Minibinder design against a Schleiferilactobacillus DUF1836 protein

The target is a DUF1836 domain-containing protein from Schleiferilactobacillus, possibly a single domain of it.

Target sequence: MFTEAFKTWVHRFHHHQLPLFASLSDIGLYMDQVISETNRYTEMITGTQVTKSMVNSYVKQDLVSRPDKKRYGRKQLAQIILVTLLKTLYSLDVVHQYLAALTAELSWQEAYDLWVHAYNAQAAATPDATIDVTIPSAQQASPAVRELIHLATKAIVAQRVSDALVQAMDAPADATAPHR

Starting binder: SEFSEADEKLLKIFIKALGEGGDSSRSAIIILAILLENSNLSEEVREVAEEALEEAIKKAKEENQ

Here is the predicted structure of the unmutated complex.
């Protein structure tokens, strides 16, 4: 049923980790560098590439803070990453409401890190992964915000694995790697 | 942990927004199915989520015809 390429992909997917906020570049990236950095983190998860047009749209819609003189810092990179992942589940209007709910209770760094911790736990193939309550921002988040984070992180992993599985069932025997 | 009145209000607003999102019938189904696994939902929130799930399924069937 499953090829070695698919099994290799599954192993890579479950070991692919999103960076915490402090690990993100803050040197001020130009658009092409932003695209490269974002895709390095998100393409494995979404199966698609982030484009310049998409990033410009996120800025226009106030989902991503305006860059300073065309340079993107750590906060903008975190925003682009999170919007890109949430967009696989939700319209951009719903993404806006989702992030507004989180940031009503948490700073942007706190919301991002709590979300990434939850994602990384789900992606590591941890059965029934829940939000780690020892993360400081987890204690500040209401049960509803923790549920929103749980829903999105679990759904993103499930959707990606399901899509990869369907693709593997339709592919020639040794060719199940996600498109590049 | 149990949901407060404020938590339930937020969840109901999100469920409604999800149903109005347009092009994400499949994603809505996945999200609502995961939400309905939560045994702490009140009867009211559960009913709102179940109605949204039925509508998302109906919409997905229409898209495949």

Every structure and outcome here is a computed prediction, with no experimental confirmation.

Step 1 is I31M, which is predicted to weaken affinity for the target. In the binder's second helix, I31 rests against target Y90, L151 and A155. Methionine keeps Y90 and A155 but trades L151 for L89. Although binder F14 and A17 gain contacts with target Q97 and V94, the branched isoleucine probably fills this hydrophobic site better than a flexible chain does.

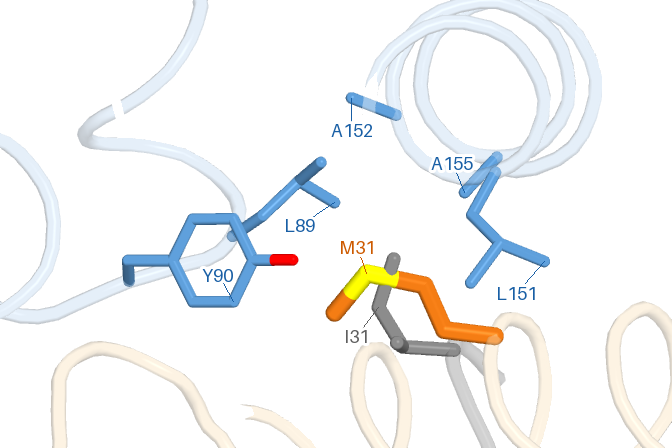
I31M near target L89, Y90, L151 and A155, with the old side chain gray, the new one orange and target residues blue. Dashes in these pictures mark polar contacts in a single prediction; a bond that most other predictions lack is treated as absent in the text.

Once D7T and E37Q are made in step 2, the binder is expected to grip far more loosely than the incumbent. D7, in the first helix, hydrogen-bonds to target S142 and the backbone of A144, while E37, in the second, forms a salt bridge with target K154. Both charges disappear and the variant has no reliable docking arrangement, so the cost cannot be divided between them.

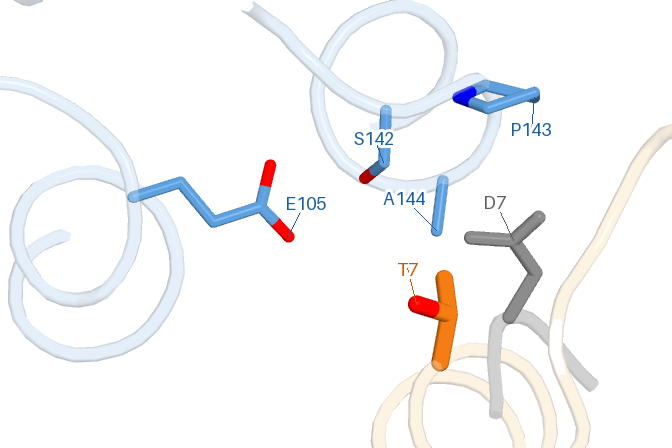
D7T beside target S142, P143 and A144.

Against the incumbent, G21S in step 3 is predicted to make a poorer binder. At the end of the first helix, glycine and serine alike only graze target S91 and V94. The contacts do not explain the loss, though the backbone here may prefer glycine's conformational freedom.

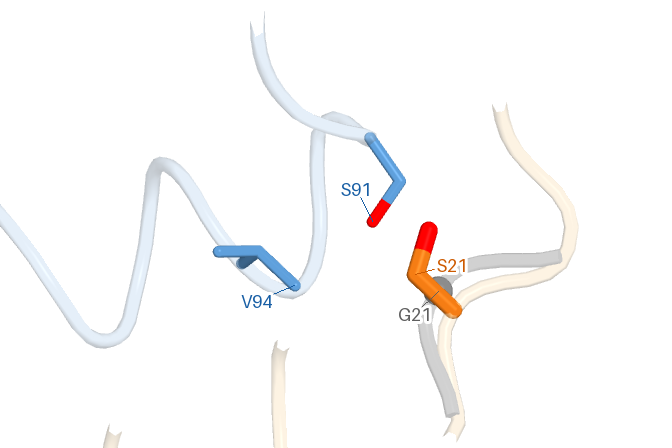
G21S beside target S91 and V94.

Step 4 pairs F3L with S27R and sharply lowers predicted affinity. F3, in the binder's N-terminal loop, lies against target P143, A144 and E147. S27, in the second helix, touches target L89 and hydrogen-bonds to Q159 and the T88 backbone. Arginine may be too large for that spot, but the variant cannot be placed with confidence and neither mutation is isolated.

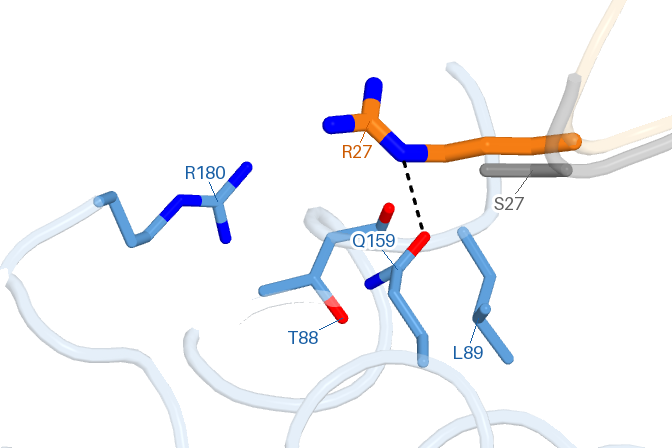
S27R near target T88, L89 and Q159.

With F14L and I30L in step 5, the modelled grip is much looser. F14 extends from the first helix to target Y90, Y98 and L148, and I30 from the second to target A155. No dependable complex emerges. Both replacements are hydrophobic, which suggests that shape matters at one or both sites.

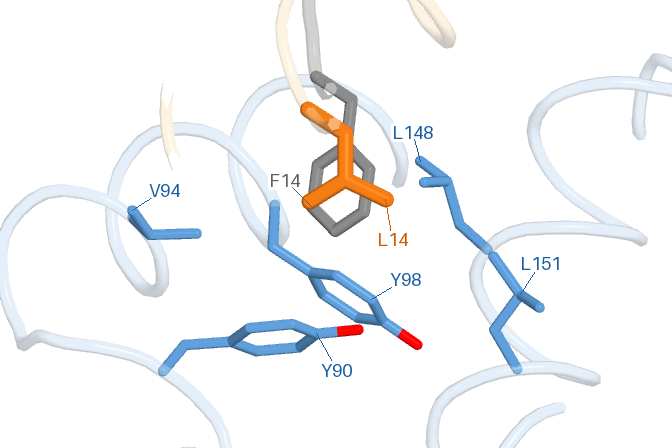
F14L among target Y90, V94, Y98 and L148.

F3L and A17G, in step 6, are predicted to leave a poorer binder. L3 only brushes target P143, giving up most of the surface the ring covered, and binder D7 loses its bond to the A144 backbone. In the first helix, A17 lightly touches target V94 and Q97, whereas glycine grazes only V94 and may loosen the helix. Either mutation could be responsible. Since F3L keeps a bound arrangement here, S27R probably contributes to the larger loss in step 4.

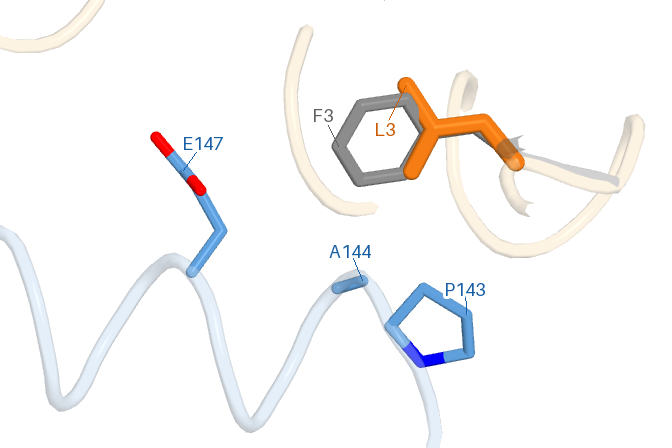
F3L beside target P143, A144 and E147.

Step 7 combines S27T with I34F and greatly weakens predicted affinity. Threonine adds a methyl group to the hydrogen-bonding site at 27, and phenylalanine adds bulk in the second helix, where I34 meets target L151, K154 and A155. Crowding at either is plausible, but the binder's placement is too uncertain to tell.

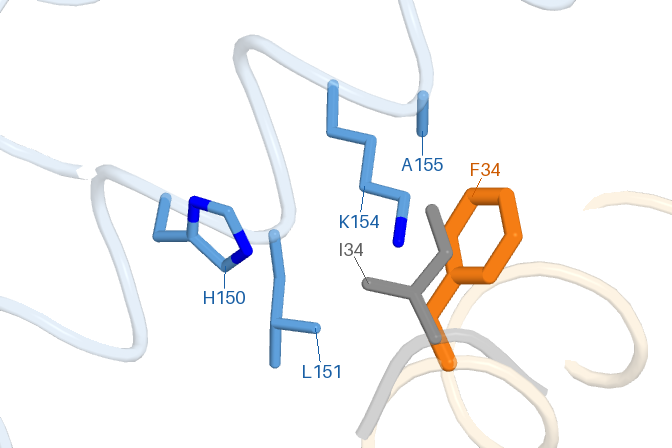
I34F near target L151, K154 and A155.

Once F14Y and L18F are made in step 8, the binder is expected to hold on far less tightly. F14 and L18 both contact target Y90 from the first helix. Adding a hydroxyl to one and a ring to the other may overfill that shared space, although there is no trustworthy model of the complex to check.

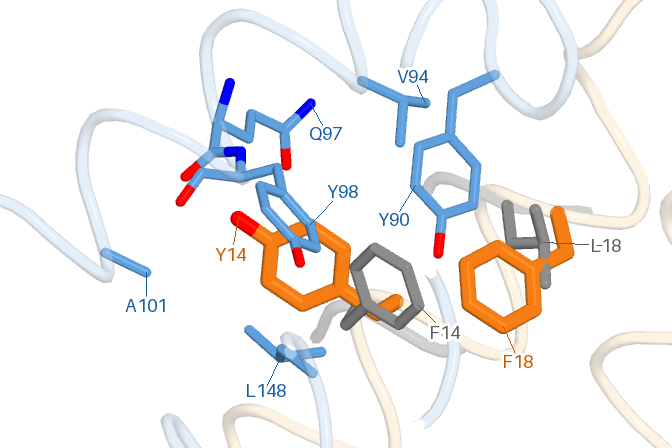
F14Y and L18F around target Y90, V94, Y98 and L148.

Step 9, L10Y with I31R, is predicted to give a much poorer binder. L10, in the first helix, sits against the small target residues A101 and A144, which may leave little room for tyrosine. Arginine brings a charge to the hydrophobic site around target Y90 and L151. Either could explain why no convincing binding mode remains.

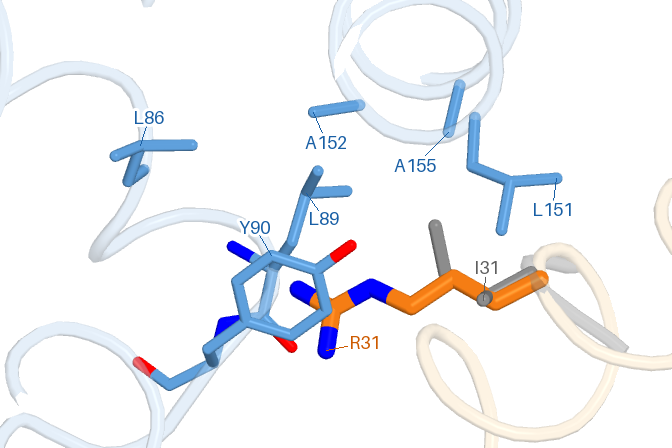
I31R, with the variant laid onto the earlier design's pose, near target L89, Y90, L151 and A155.

D7S, alone in step 10, sharply weakens predicted affinity. The variant has no reliable placement on the target. Serine is shorter than aspartate and uncharged, so it probably cannot reproduce the bonds to target S142 and the A144 backbone. A carboxylate is well suited to the exposed backbone NH groups at the start of a helix, where A144 lies.

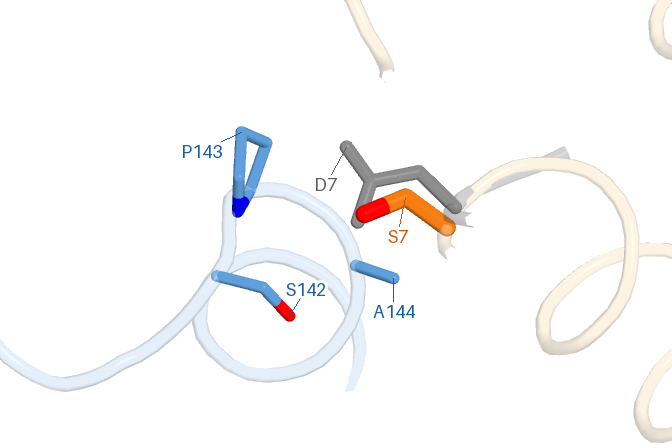
D7S beside target S142, P143 and A144.

With G22A and D23K in step 11, the binder is predicted to grip far more tightly, and this variant becomes the incumbent. Both positions lie in the loop between the binder's helices and previously make no steady target contact. Now A22 brushes target L89, Y90 and S91, while K23 lies along T88, L89 and Y90 and forms a backbone-to-backbone hydrogen bond with L89. Binder G21 gains a similar bond with S91, and I31 reaches L89. The loop appears to extend the interface, though the two mutations share the credit.

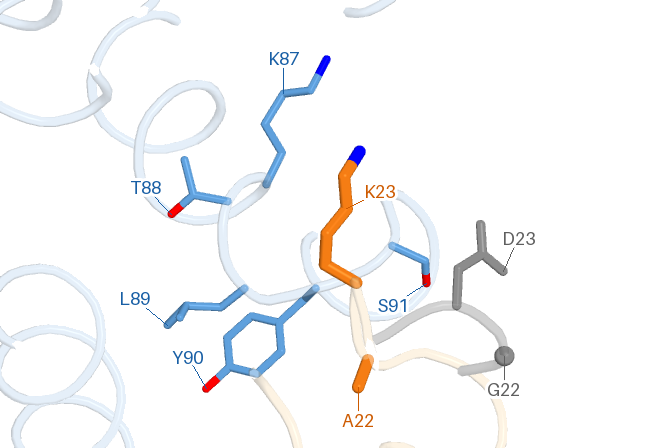
G22A and D23K, with the old binder laid onto the new pose, along target T88, L89, Y90 and S91.

Against this incumbent, F14M and I34F in step 12 make a much poorer predicted binder. M14 keeps target Y98 and L148 but loses Y90 and V94, which the ring now reaches. F34 keeps K154 and A155 but exchanges L151 for A158. Binder L10 picks up L148, yet both mutated positions give up hydrophobic partners, and either may account for the decline.

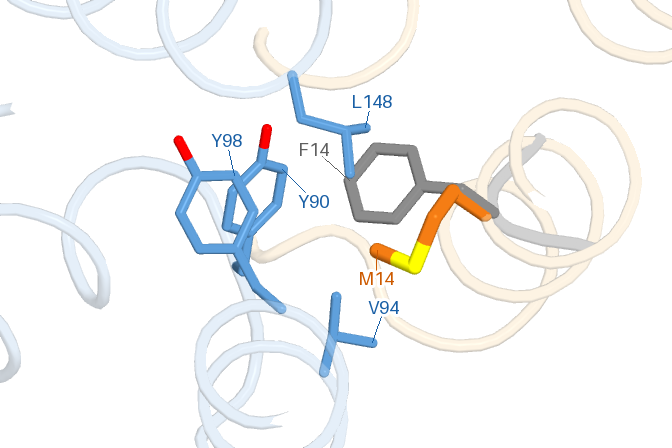
F14M among target Y90, V94, Y98 and L148.

Step 13, D7E with I34F, greatly reduces predicted affinity. E7 keeps the bond to the target's A144 backbone and adds one to S142, which D7 no longer makes in the incumbent. F34 again leaves L151 for A158. Binder L10, L11 and F14 lose contact with target A144, E147 and V94 respectively, hinting that the first helix is displaced. Which of the two larger side chains causes this is unresolved.

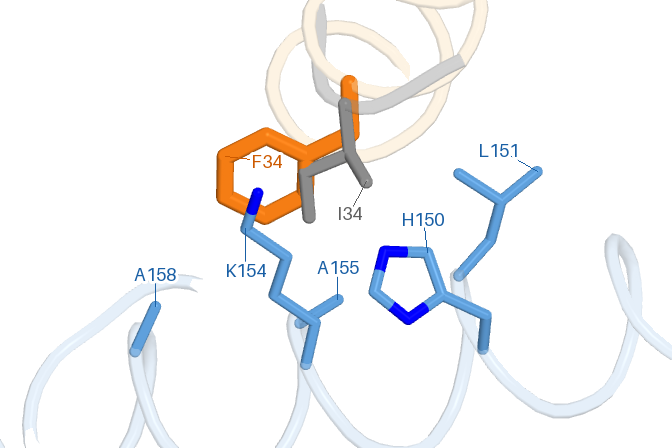
I34F near target L151, K154, A155 and A158.

Once K23E is made in step 14, the expected grip is far looser. Glutamate retains the contacts with target T88, L89 and Y90 and the backbone bond to L89, so these do not explain the drop. Both aspartate and glutamate at 23 belong to weaker designs, suggesting that negative charge is unwelcome here, perhaps because of nearby backbone carbonyls.

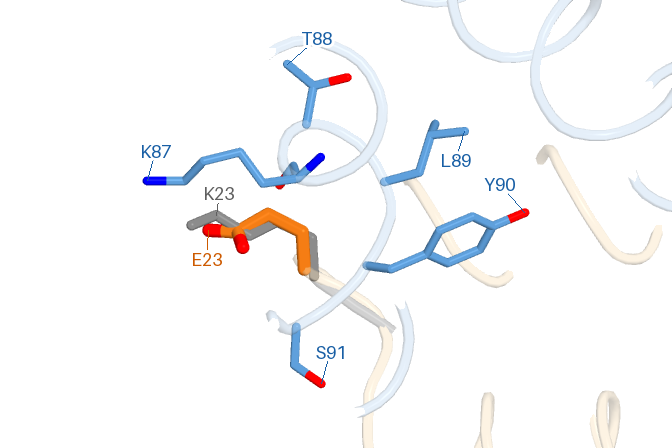
K23E along target T88, L89 and Y90.

G21K, in step 15, is predicted to leave a poorer binder than the incumbent. Lysine preserves the backbone's bonds to target S91, adds a salt bridge with D93 and touches V94. Binder K23 gains a bond to the K87 backbone but loses its snug contact with L89, while F3 loses E147 and D7 loses its A144 hydrogen bond. A side chain at 21 may shift the whole binder, at a cost the salt bridge does not repay.

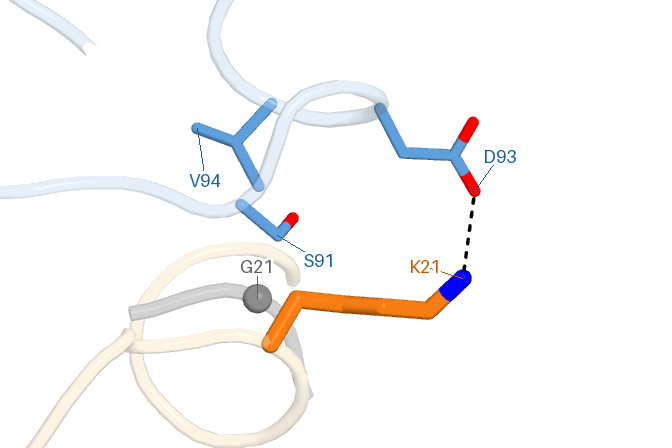
G21K beside target S91, D93 and V94.

Step 16 is L18T, which improves predicted affinity and is carried into the new incumbent. Threonine touches target Y90 just as leucine does, and neighboring binder A17 now settles against V94. The smaller side chain may let this end of the first helix sit closer to the target.

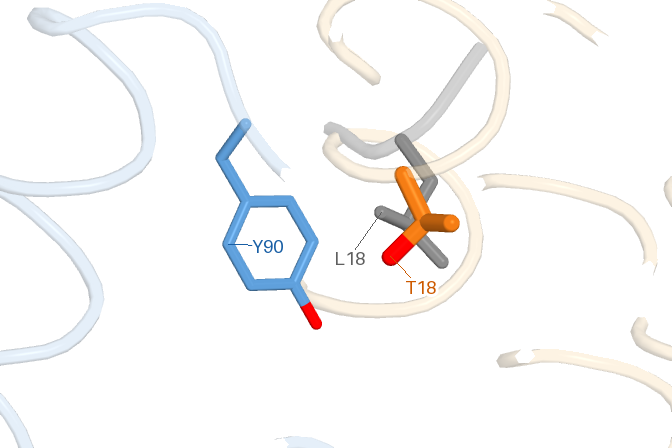
L18T beside target Y90.

With D7Q in step 17, the modelled grip is much weaker than the incumbent's. D7 nestles against target P143 and A144 and bonds to the latter's backbone, whereas the longer, neutral glutamine yields no credible docking arrangement. Taken with the other replacements at 7, this suggests that the site needs aspartate's charge and probably its length.

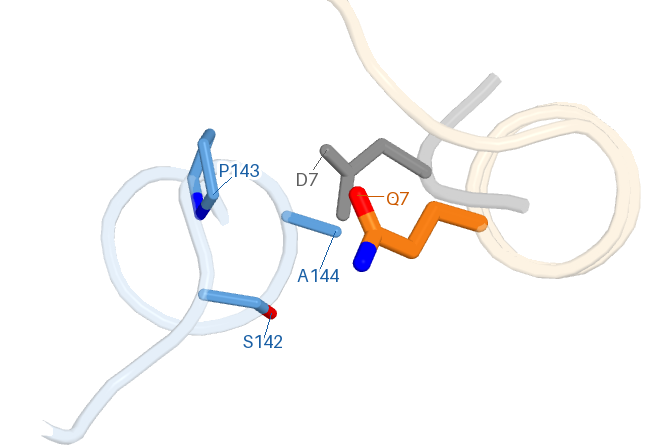
D7Q beside target S142, P143 and A144.

I13K, in step 18, leaves predicted binding about the same, and the incumbent stays. In the first helix, I13 has no steady target contact. Lysine only skims target Q97, which binder F14 now also touches. The position seems peripheral enough to tolerate a charge.

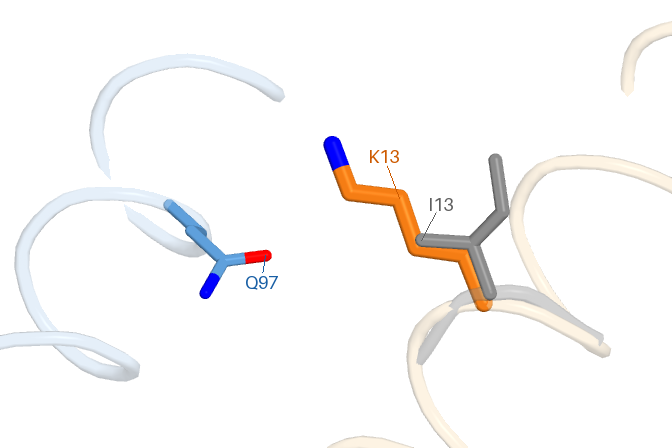
I13K beside target Q97.

The best design carries L18T, G22A and D23K. It is predicted to bind far better than the starting binder, with a confidently modelled interface.

Final binder: SEFSEADEKLLKIFIKATGEGAKSSRSAIIILAILLENSNLSEEVREVAEEALEEAIKKAKEENQ

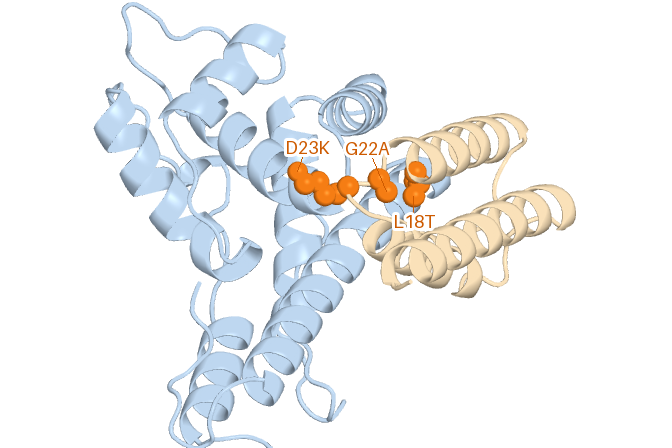
The whole final complex, with the target pale blue, the binder pale orange and side chains that differ from the start as orange spheres.

The predictions favor a hydrophobic core of closely fitting side chains. Binder F14 spans target Y90, V94, Y98 and L148, I31 meets L89, Y90 and L151, and I34 covers L151, K154 and A155, with L10, L11, I30 and L35 around them. Methionine is disfavored at 31. The evidence for keeping F3, L10, F14, S27, I30, I34 and E37 comes only from paired mutations.

At one end of this core, the predictions favor aspartate at 7 against the target's A144 backbone, with F3 alongside. At the other, they favor a small threonine at 18, glycine at 21 and the A22–K23 loop, a stretch whose backbone hydrogen-bonds to target L89 and S91. Binder R26 and E37 keep salt bridges to target D163 and K154, and S27 bonds to Q159. The changes to avoid are replacing D7, adding a side chain at 21, placing an acid at 23 and, less certainly, enlarging residues in the core.